Mutating a minibinder against UPF0102 protein BCL67_101168

The target is UPF0102 protein BCL67_101168 from Actinomycetes.

Target sequence: MRAKDVTGIVGEEIAAEYLSRQGHQVLERRWRGARGELDLITRDGAQLVAVEVKTRRGTGYGHPFEAITGPKLARLHRLLLEYCAAEHRMHDQRRVDVVAVVLSGSSAAHSAEHLIRGLEHLKDVG

Starting binder: QSSASDFARFFSGRFWRRLQAVAKLYARMPPDPDDDYSSSPPDPPNDDATRRLIDEIRRIFRRAA

Backbone model:
């Protein structure tokens, strides 16, 4: 296990709290389906949301995160549908969001003010 | 409207204090290849030490009040 695994966990917790403060109800973290895992599952009003959390480390303004590919998006929708079946939520509207988090390099992250360098929420990416 | 200070406003004071504690632990991680280290991948970290760090970070994020 490497430092980037820690970075991902920190990014996921930041994304979960951000979404909660935006009115989402966080239902699941790292929900495991038959052929993959969803980073977060939330409810936003009438919609059930699969949230892909993208986290990276940077020293300043980061490059744009790459858009989610069609095959990856289809996989996320399939996993969210699997969750709906397992939890008896087939009536909920479904969508996929991305939350992108940029964290400081480990040597520079002495406080919360220095830890988070970027946070972006892309709703309903397809 | 987003600004350079938006991040603190997105979080509760309690969560922000948890982030302060996590930042101190996060600063102790070995260098990331994307930092100023550029030439070769680092040796794999000790899985036990890294696992304990992750567990501690998760406890900080999930402890009550």
């Amino acid at each position: 296990m490497r430092a980037k695994d820690v970075t991902g966990i920190v990014g996921e917790e930041i994304a979960a709290e951000y979404l909660s403060r935006q009115g989402h109800q966080v239902l699941e973290r790292r929900w495991r389906g038959a052929r993959g895992e969803l980073d977060l599952i939330t409810r936003d009003g009438a919609q059930l949301v699969a949230v892909e959390v993208k986290t990276r480390r940077g020293t300043g303004y980061g490059h744009p995160f790459e858009a989610i590919t069609g095959p990856k998006l289809a996989r996320l929708h399939r996993l969210l549908l699997e969750y709906c079946a397992a939890e008896h939520r087939m009536h909920d509207q479904r969508r996929v969001d991305v939350v992108a988090v940029v964290l400081s390099g480990s040597s520079a992250a002495h406080s919360a003010e220095h830890l988070i360098r970027g946070l972006e929420h892309l709703k309903d990416v397809g | 409207q987003s600004s350079a200070s938006d991040f603190a406003r997105f979080f509760s004071g309690r969560f922000w204090r948890r982030l302060q504690a996590v930042a101190k632990l996060y600063a102790r991680m070995p260098p990331d290849p994307d930092d100023d280290y550029s030439s070769s991948p680092p040796d794999p970290p000790n899985d036990d030490a890294t696992r304990r760090l992750i567990d501690e970070i998760r406890r900080i994020f999930r402890r009550a009040a």

All structures and binding effects here are computed, not measured, and may be mistaken.

1. Ala23 to Leu, Asp32 to Gln, Arg58 to Trp and Phe61 to His together rank far worse than the start. Originally, Ala23 sits against target Ser111 and Leu115, Asp32 pairs with target Arg57, and Arg58 and Phe61 cover target Ile9, Val10 and Glu13. The variant has no reliable pose, so the cause stays open.

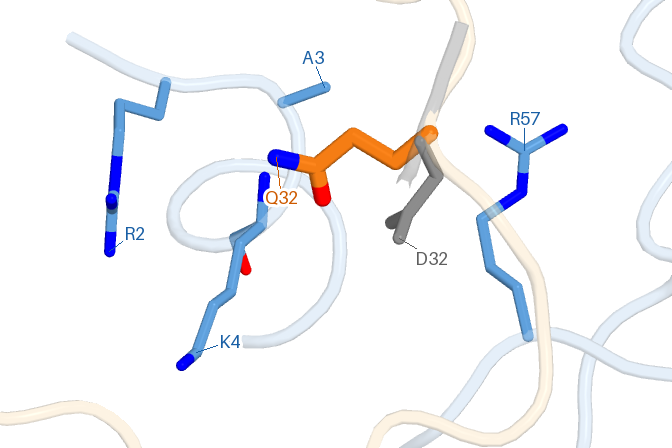
Asp32 to Gln, old side chain gray and new orange, with target Arg2, Ala3, Lys4 and Arg57 in blue. Dashes in these pictures mark polar contacts in a single prediction; the text follows the consensus of the predictions, so the two can differ.

2. Ile54 to Ala with Phe61 to Gln is predicted to be very damaging. Both original residues lie on the binder's third helix, where they contact target Met1, Val6, Ile9, Val10 and Glu13. The variant cannot be placed confidently, perhaps because it offers this largely greasy surface too little hydrophobic cover.

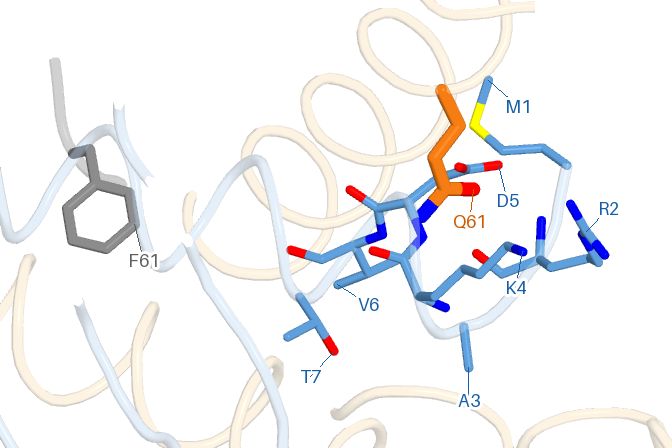
Phe61 to Gln, laid onto the earlier pose, with target Met1 through Thr7.

3. Tyr26 to Leu plus Pro44 to Glu ranks better and becomes the current lead. On the second helix, Tyr26 hydrogen-bonds to target Thr7 and Ser104. Leucine gives up those bonds, nestles against target Val10 and Leu115, and bonds through its backbone to target Arg57. A compact hydrophobe may fit better here. Binder position 44 makes no lasting contact either way.

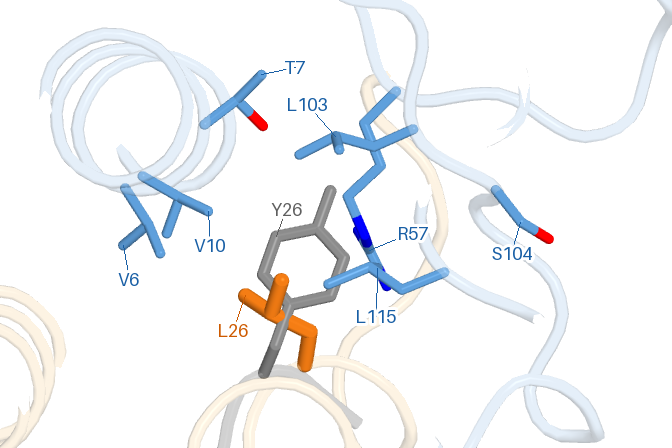
Tyr26 to Leu, with target Thr7, Val10, Arg57 and Leu115.

4. Gln20 to Asp, Asp32 to Pro, Asp36 to Trp and Asn46 to Pro are predicted to be advantageous, and all carry forward. Where Asp36 only grazes the target, tryptophan reaches from the binder's long loop across target Lys54, Thr55, Arg56, Pro64, Phe65, Ala100 and Val102. Covering that patch plausibly helps, though no mutation is isolated. Asp20 keeps a hydrogen bond to the backbone of target Ala112, Pro32 rests on target Arg57, and binder Asp34 gains a salt bridge to target Arg56.

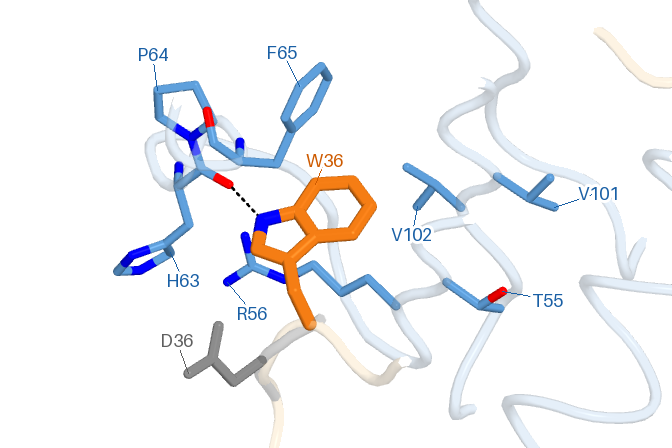
Asp36 to Trp, with target Thr55, Arg56, Pro64, Phe65 and Val102.

5. Ala4 to Lys, Met29 to Ile and Ser39 to Pro rank better, giving the next current lead. Proline trades serine's hydrogen bonds to target Glu12 and Asp39 for packing against those residues and target Val53, and may stiffen the loop. Ile29 retains contact with target Val6, while Lys4 hardly reaches target Glu113.

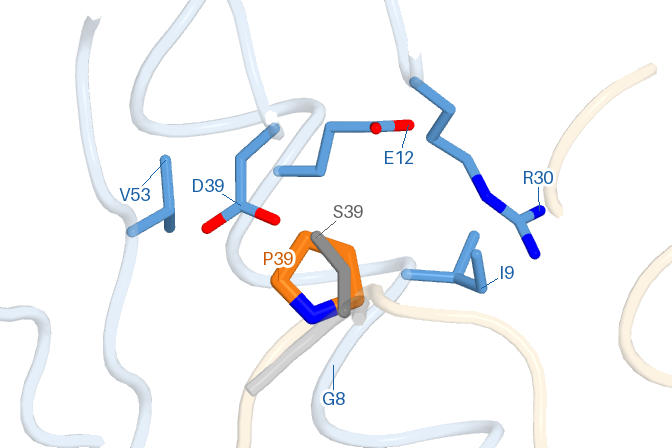
Ser39 to Pro, with target Glu12, Arg30, Asp39 and Val53.

6. With Pro31 to Gln and Asp34 to Tyr, the design ranks worse. Neutral tyrosine cannot keep the salt bridge to target Arg56, and Gln31 holds target Arg57 but loses Gly105. Neighbouring binder Pro32 also sheds its contacts, suggesting a loosened loop.

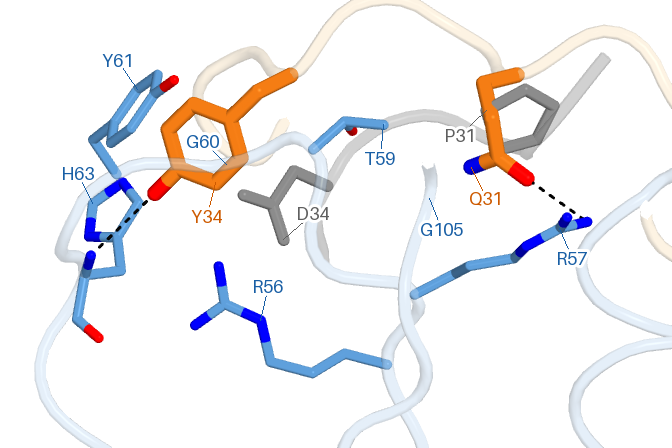
Asp34 to Tyr and Pro31 to Gln, with target Arg56, Arg57, His63 and Gly105.

7. Asp35 to Gly with Arg58 to Leu is predicted to be tolerated, ranking about level, and is not kept. Binder position 35 only skims the target either way. Leu58 removes a positive charge near target Arg30 and touches target Ile9 and Glu13, but packing lost elsewhere may offset any benefit.

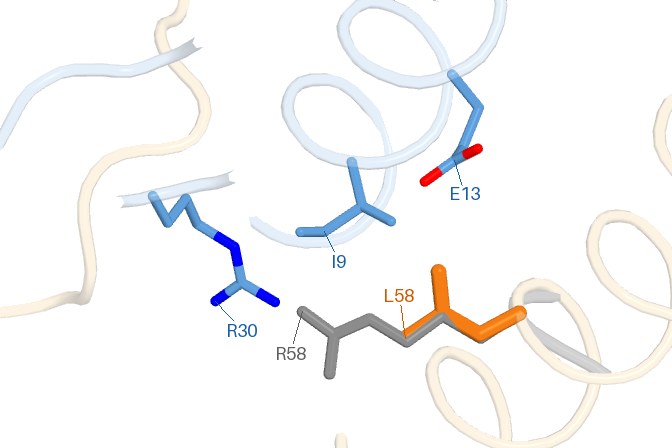
Arg58 to Leu, with target Ile9, Glu13 and Arg30.

8. Phe10 to Trp and Leu26 to Asp rank far worse. In the current lead, Phe10 leans on target Tyr18, and Leu26 on target Val10 and Leu115. No trustworthy pose emerges for the variant. Burying a carboxylate between hydrophobes is probably costly, although the larger ring could also contribute.

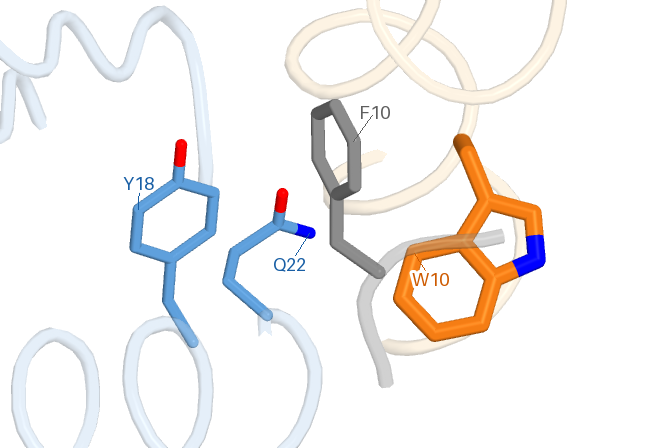
Phe10 to Trp, laid onto the earlier pose, with target Tyr18 and Gln22.

9. The combination of Trp36 to Asp, Pro39 to Thr and Pro41 to Ser is predicted to be damaging. Asp36 abandons the patch around target Phe65, while Thr39 and Ser41 merely brush residues the prolines sit against, including target Glu12 and Glu37. Thinner packing along the loop is the likely cost.

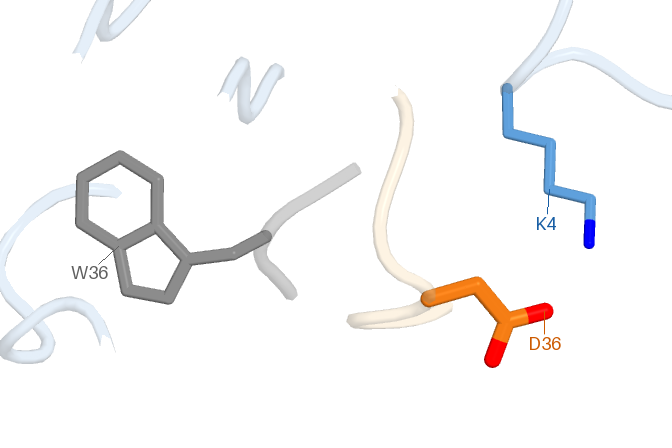
Trp36 to Asp, the old binder laid onto the new pose, with target Lys4.

10. Arg18 to Lys, Pro41 to Asp, Thr50 to Ser and Arg58 to Leu rank better, and this variant becomes the current lead. Asp41 forms a salt bridge with target Lys72, despite lying near target Glu52, and binder Ser38 gains hydrogen bonds to target Asp39 and Glu52. Ser50 preserves a bond to the backbone of target Arg2, and Lys18 has no steady partner. Leu58 behaves as in variant 7, so the new polar contacts may be the difference.

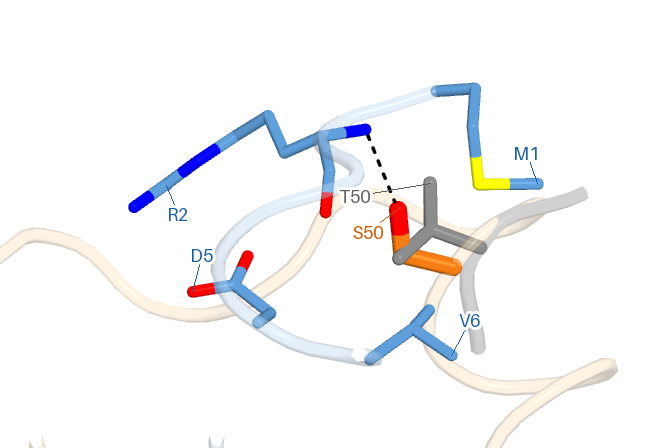
Thr50 to Ser, with target Met1, Arg2, Asp5 and Val6.

11. Pro31 to Glu, Asp35 to Leu, Asp43 to Gln and Ile54 to Trp rank worse. Gln43 forfeits salt bridges to target Arg2 and Lys4, Glu31 leaves target Arg57, and bulky Trp54 meets target Lys4 in place of Ile9. Any of these could matter, whereas Leu35 stays peripheral.

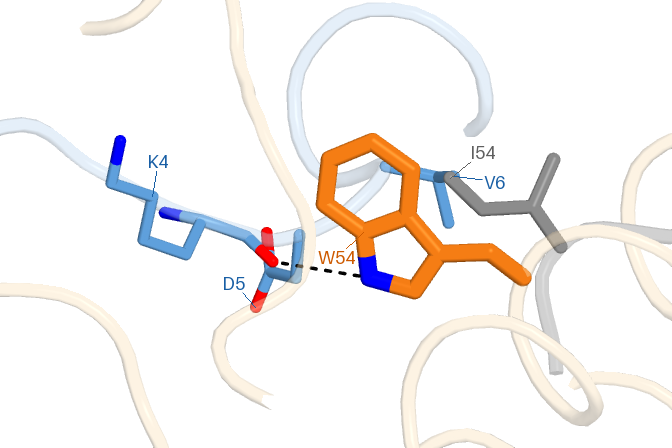
Ile54 to Trp, the old binder laid onto the new pose, with target Lys4, Asp5 and Val6.

12. Ser12 to Asp plus Asp35 to Tyr is predicted to be damaging. Unlike the lightly engaged serine, Asp12 pairs with target Arg21, but it also approaches negatively charged target Glu17. Next door, binder Phe11 loses target Ile14, Ile116 and Leu119, which may outweigh the new salt bridge. Tyr35 adds little contact.

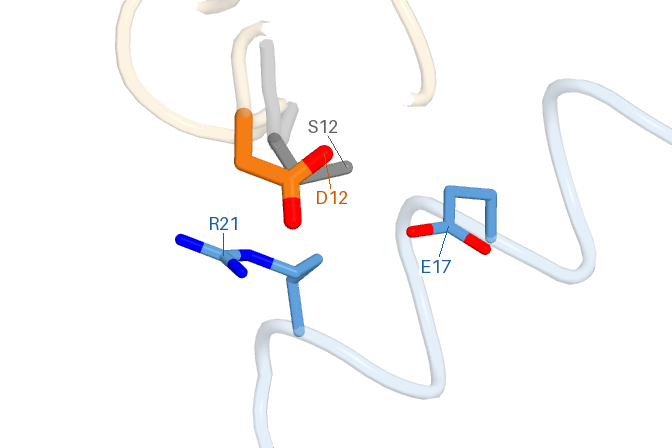
Ser12 to Asp, with target Glu17 and Arg21.

13. Ser5 to Glu, Phe15 to Arg, Trp16 to Leu and Leu53 to Tyr rank far worse. Arg15 swaps phenylalanine's packing on target Ile14 for a salt bridge to target Glu17, close to positive Arg21. Binder Phe7 and Phe11 lose contacts too, suggesting a disturbed aromatic cluster. Glu5 lets go of target Glu113, while Leu16 and Tyr53 keep the old partners.

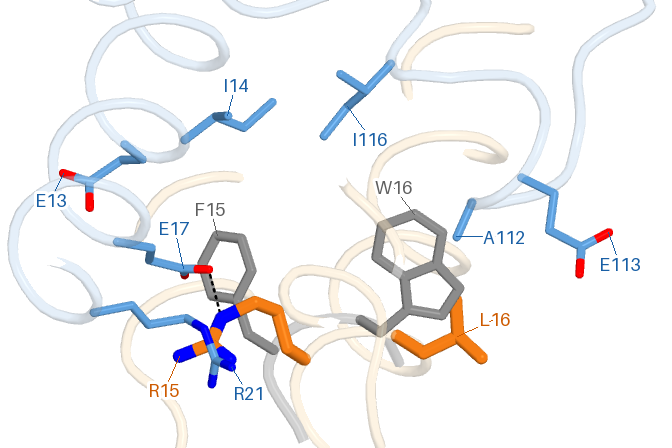
Phe15 to Arg and Trp16 to Leu, with target Ile14, Glu17, Arg21 and Ala112.

14. Phe15 to Arg with Pro32 to Leu is predicted to be strongly damaging. Arginine again pairs with target Glu17 and leaves Ile14, while Leu32 exchanges target Arg57 for Thr7. Two large drops sharing Arg15 point toward a need for the ring, though neither tests it alone.

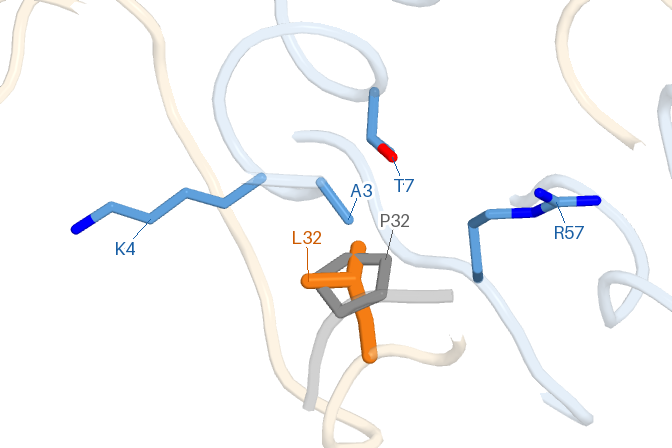
Pro32 to Leu, with target Ala3, Lys4, Thr7 and Arg57.

15. Ile29 to Met and Trp36 to Asp leave the design ranking far worse. Methionine touches target Ala3 and Val6 just as isoleucine does, but Asp36 keeps none of tryptophan's contacts, and binder Pro31 and Pro32 also lose packing. As in variant 9, the loop appears to have lost an anchor.

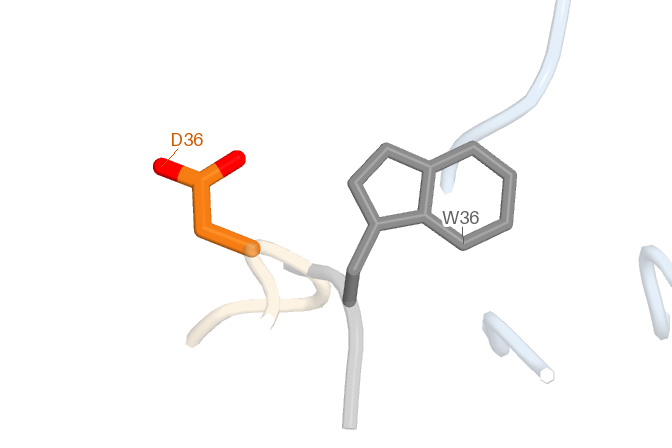
Trp36 to Asp, the old binder laid onto the new pose, with no target residue near enough to draw.

16. Leu26 to Glu, Pro39 to Ser and Ser40 to Lys are predicted to be highly damaging. Salt bridges form from Glu26 to target Arg57 and from Lys40 to target Asp39 and Glu52. However, leucine's contacts with target Val10 and Leu115 disappear, Ser39 replaces proline's packing with a hydrogen bond to target Glu12, and Lys40 nears target Lys72. The charge pairs apparently cannot repay those costs.

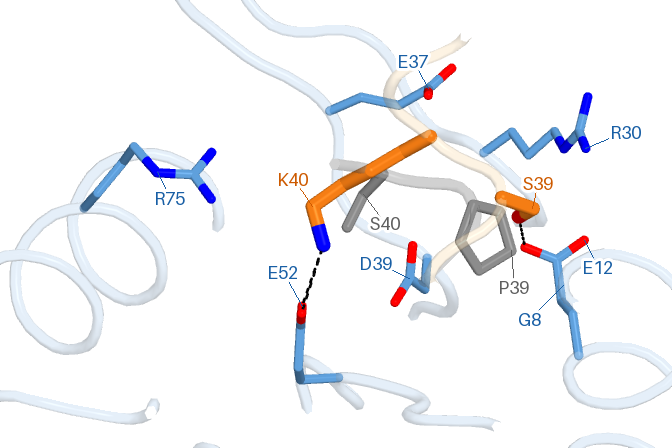
Pro39 to Ser and Ser40 to Lys, with target Glu12, Glu37, Asp39 and Glu52.

Variant 10 is the best overall, ranking far better than the start, with a confidently predicted interface.

Final binder: QSSKSDFARFFSGRFWRKLDAVAKLLARIPPPPDDWYSPSDPDEPPDDASRRLIDEILRIFRRAA

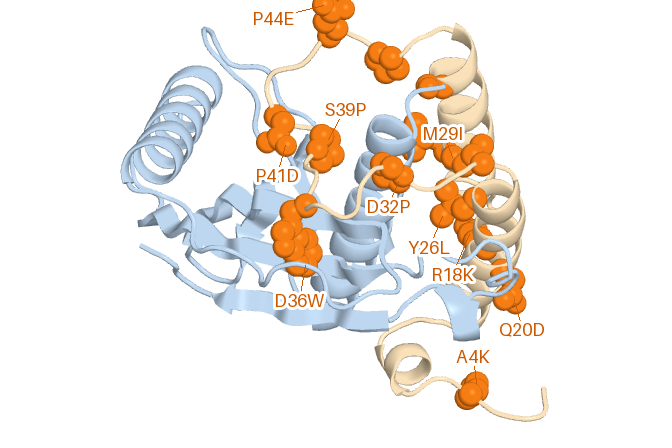
The final complex, target pale blue and binder pale orange, with side chains that differ from the start as orange spheres.

The predictions favor hydrophobic coverage of this target, although the mutations come in groups and individual roles remain inferences. Binder Phe7, Phe10, Phe11 and Phe15 supply rings for the surface around target Ile14, Tyr18 and Ile116. A compact hydrophobe at binder position 26 suits target Val10 and Leu115, while binder Ile54, Ile57, Leu58 and Phe61 line the target's first helix.

In the binder's long loop, they favor a large aromatic at 36 for the patch around target Phe65, prolines at 31, 32 and 39, and small hydrogen-bonding side chains at 38 and 40. Acids at binder positions 34, 41 and 43 complement target Arg56, Lys72 and the Arg2/Lys4 pair, respectively. They disfavor charge at binder positions 15, 26 and 36, stripping hydrophobes from the third helix, and gaining a salt bridge at the expense of these main hydrophobic contacts.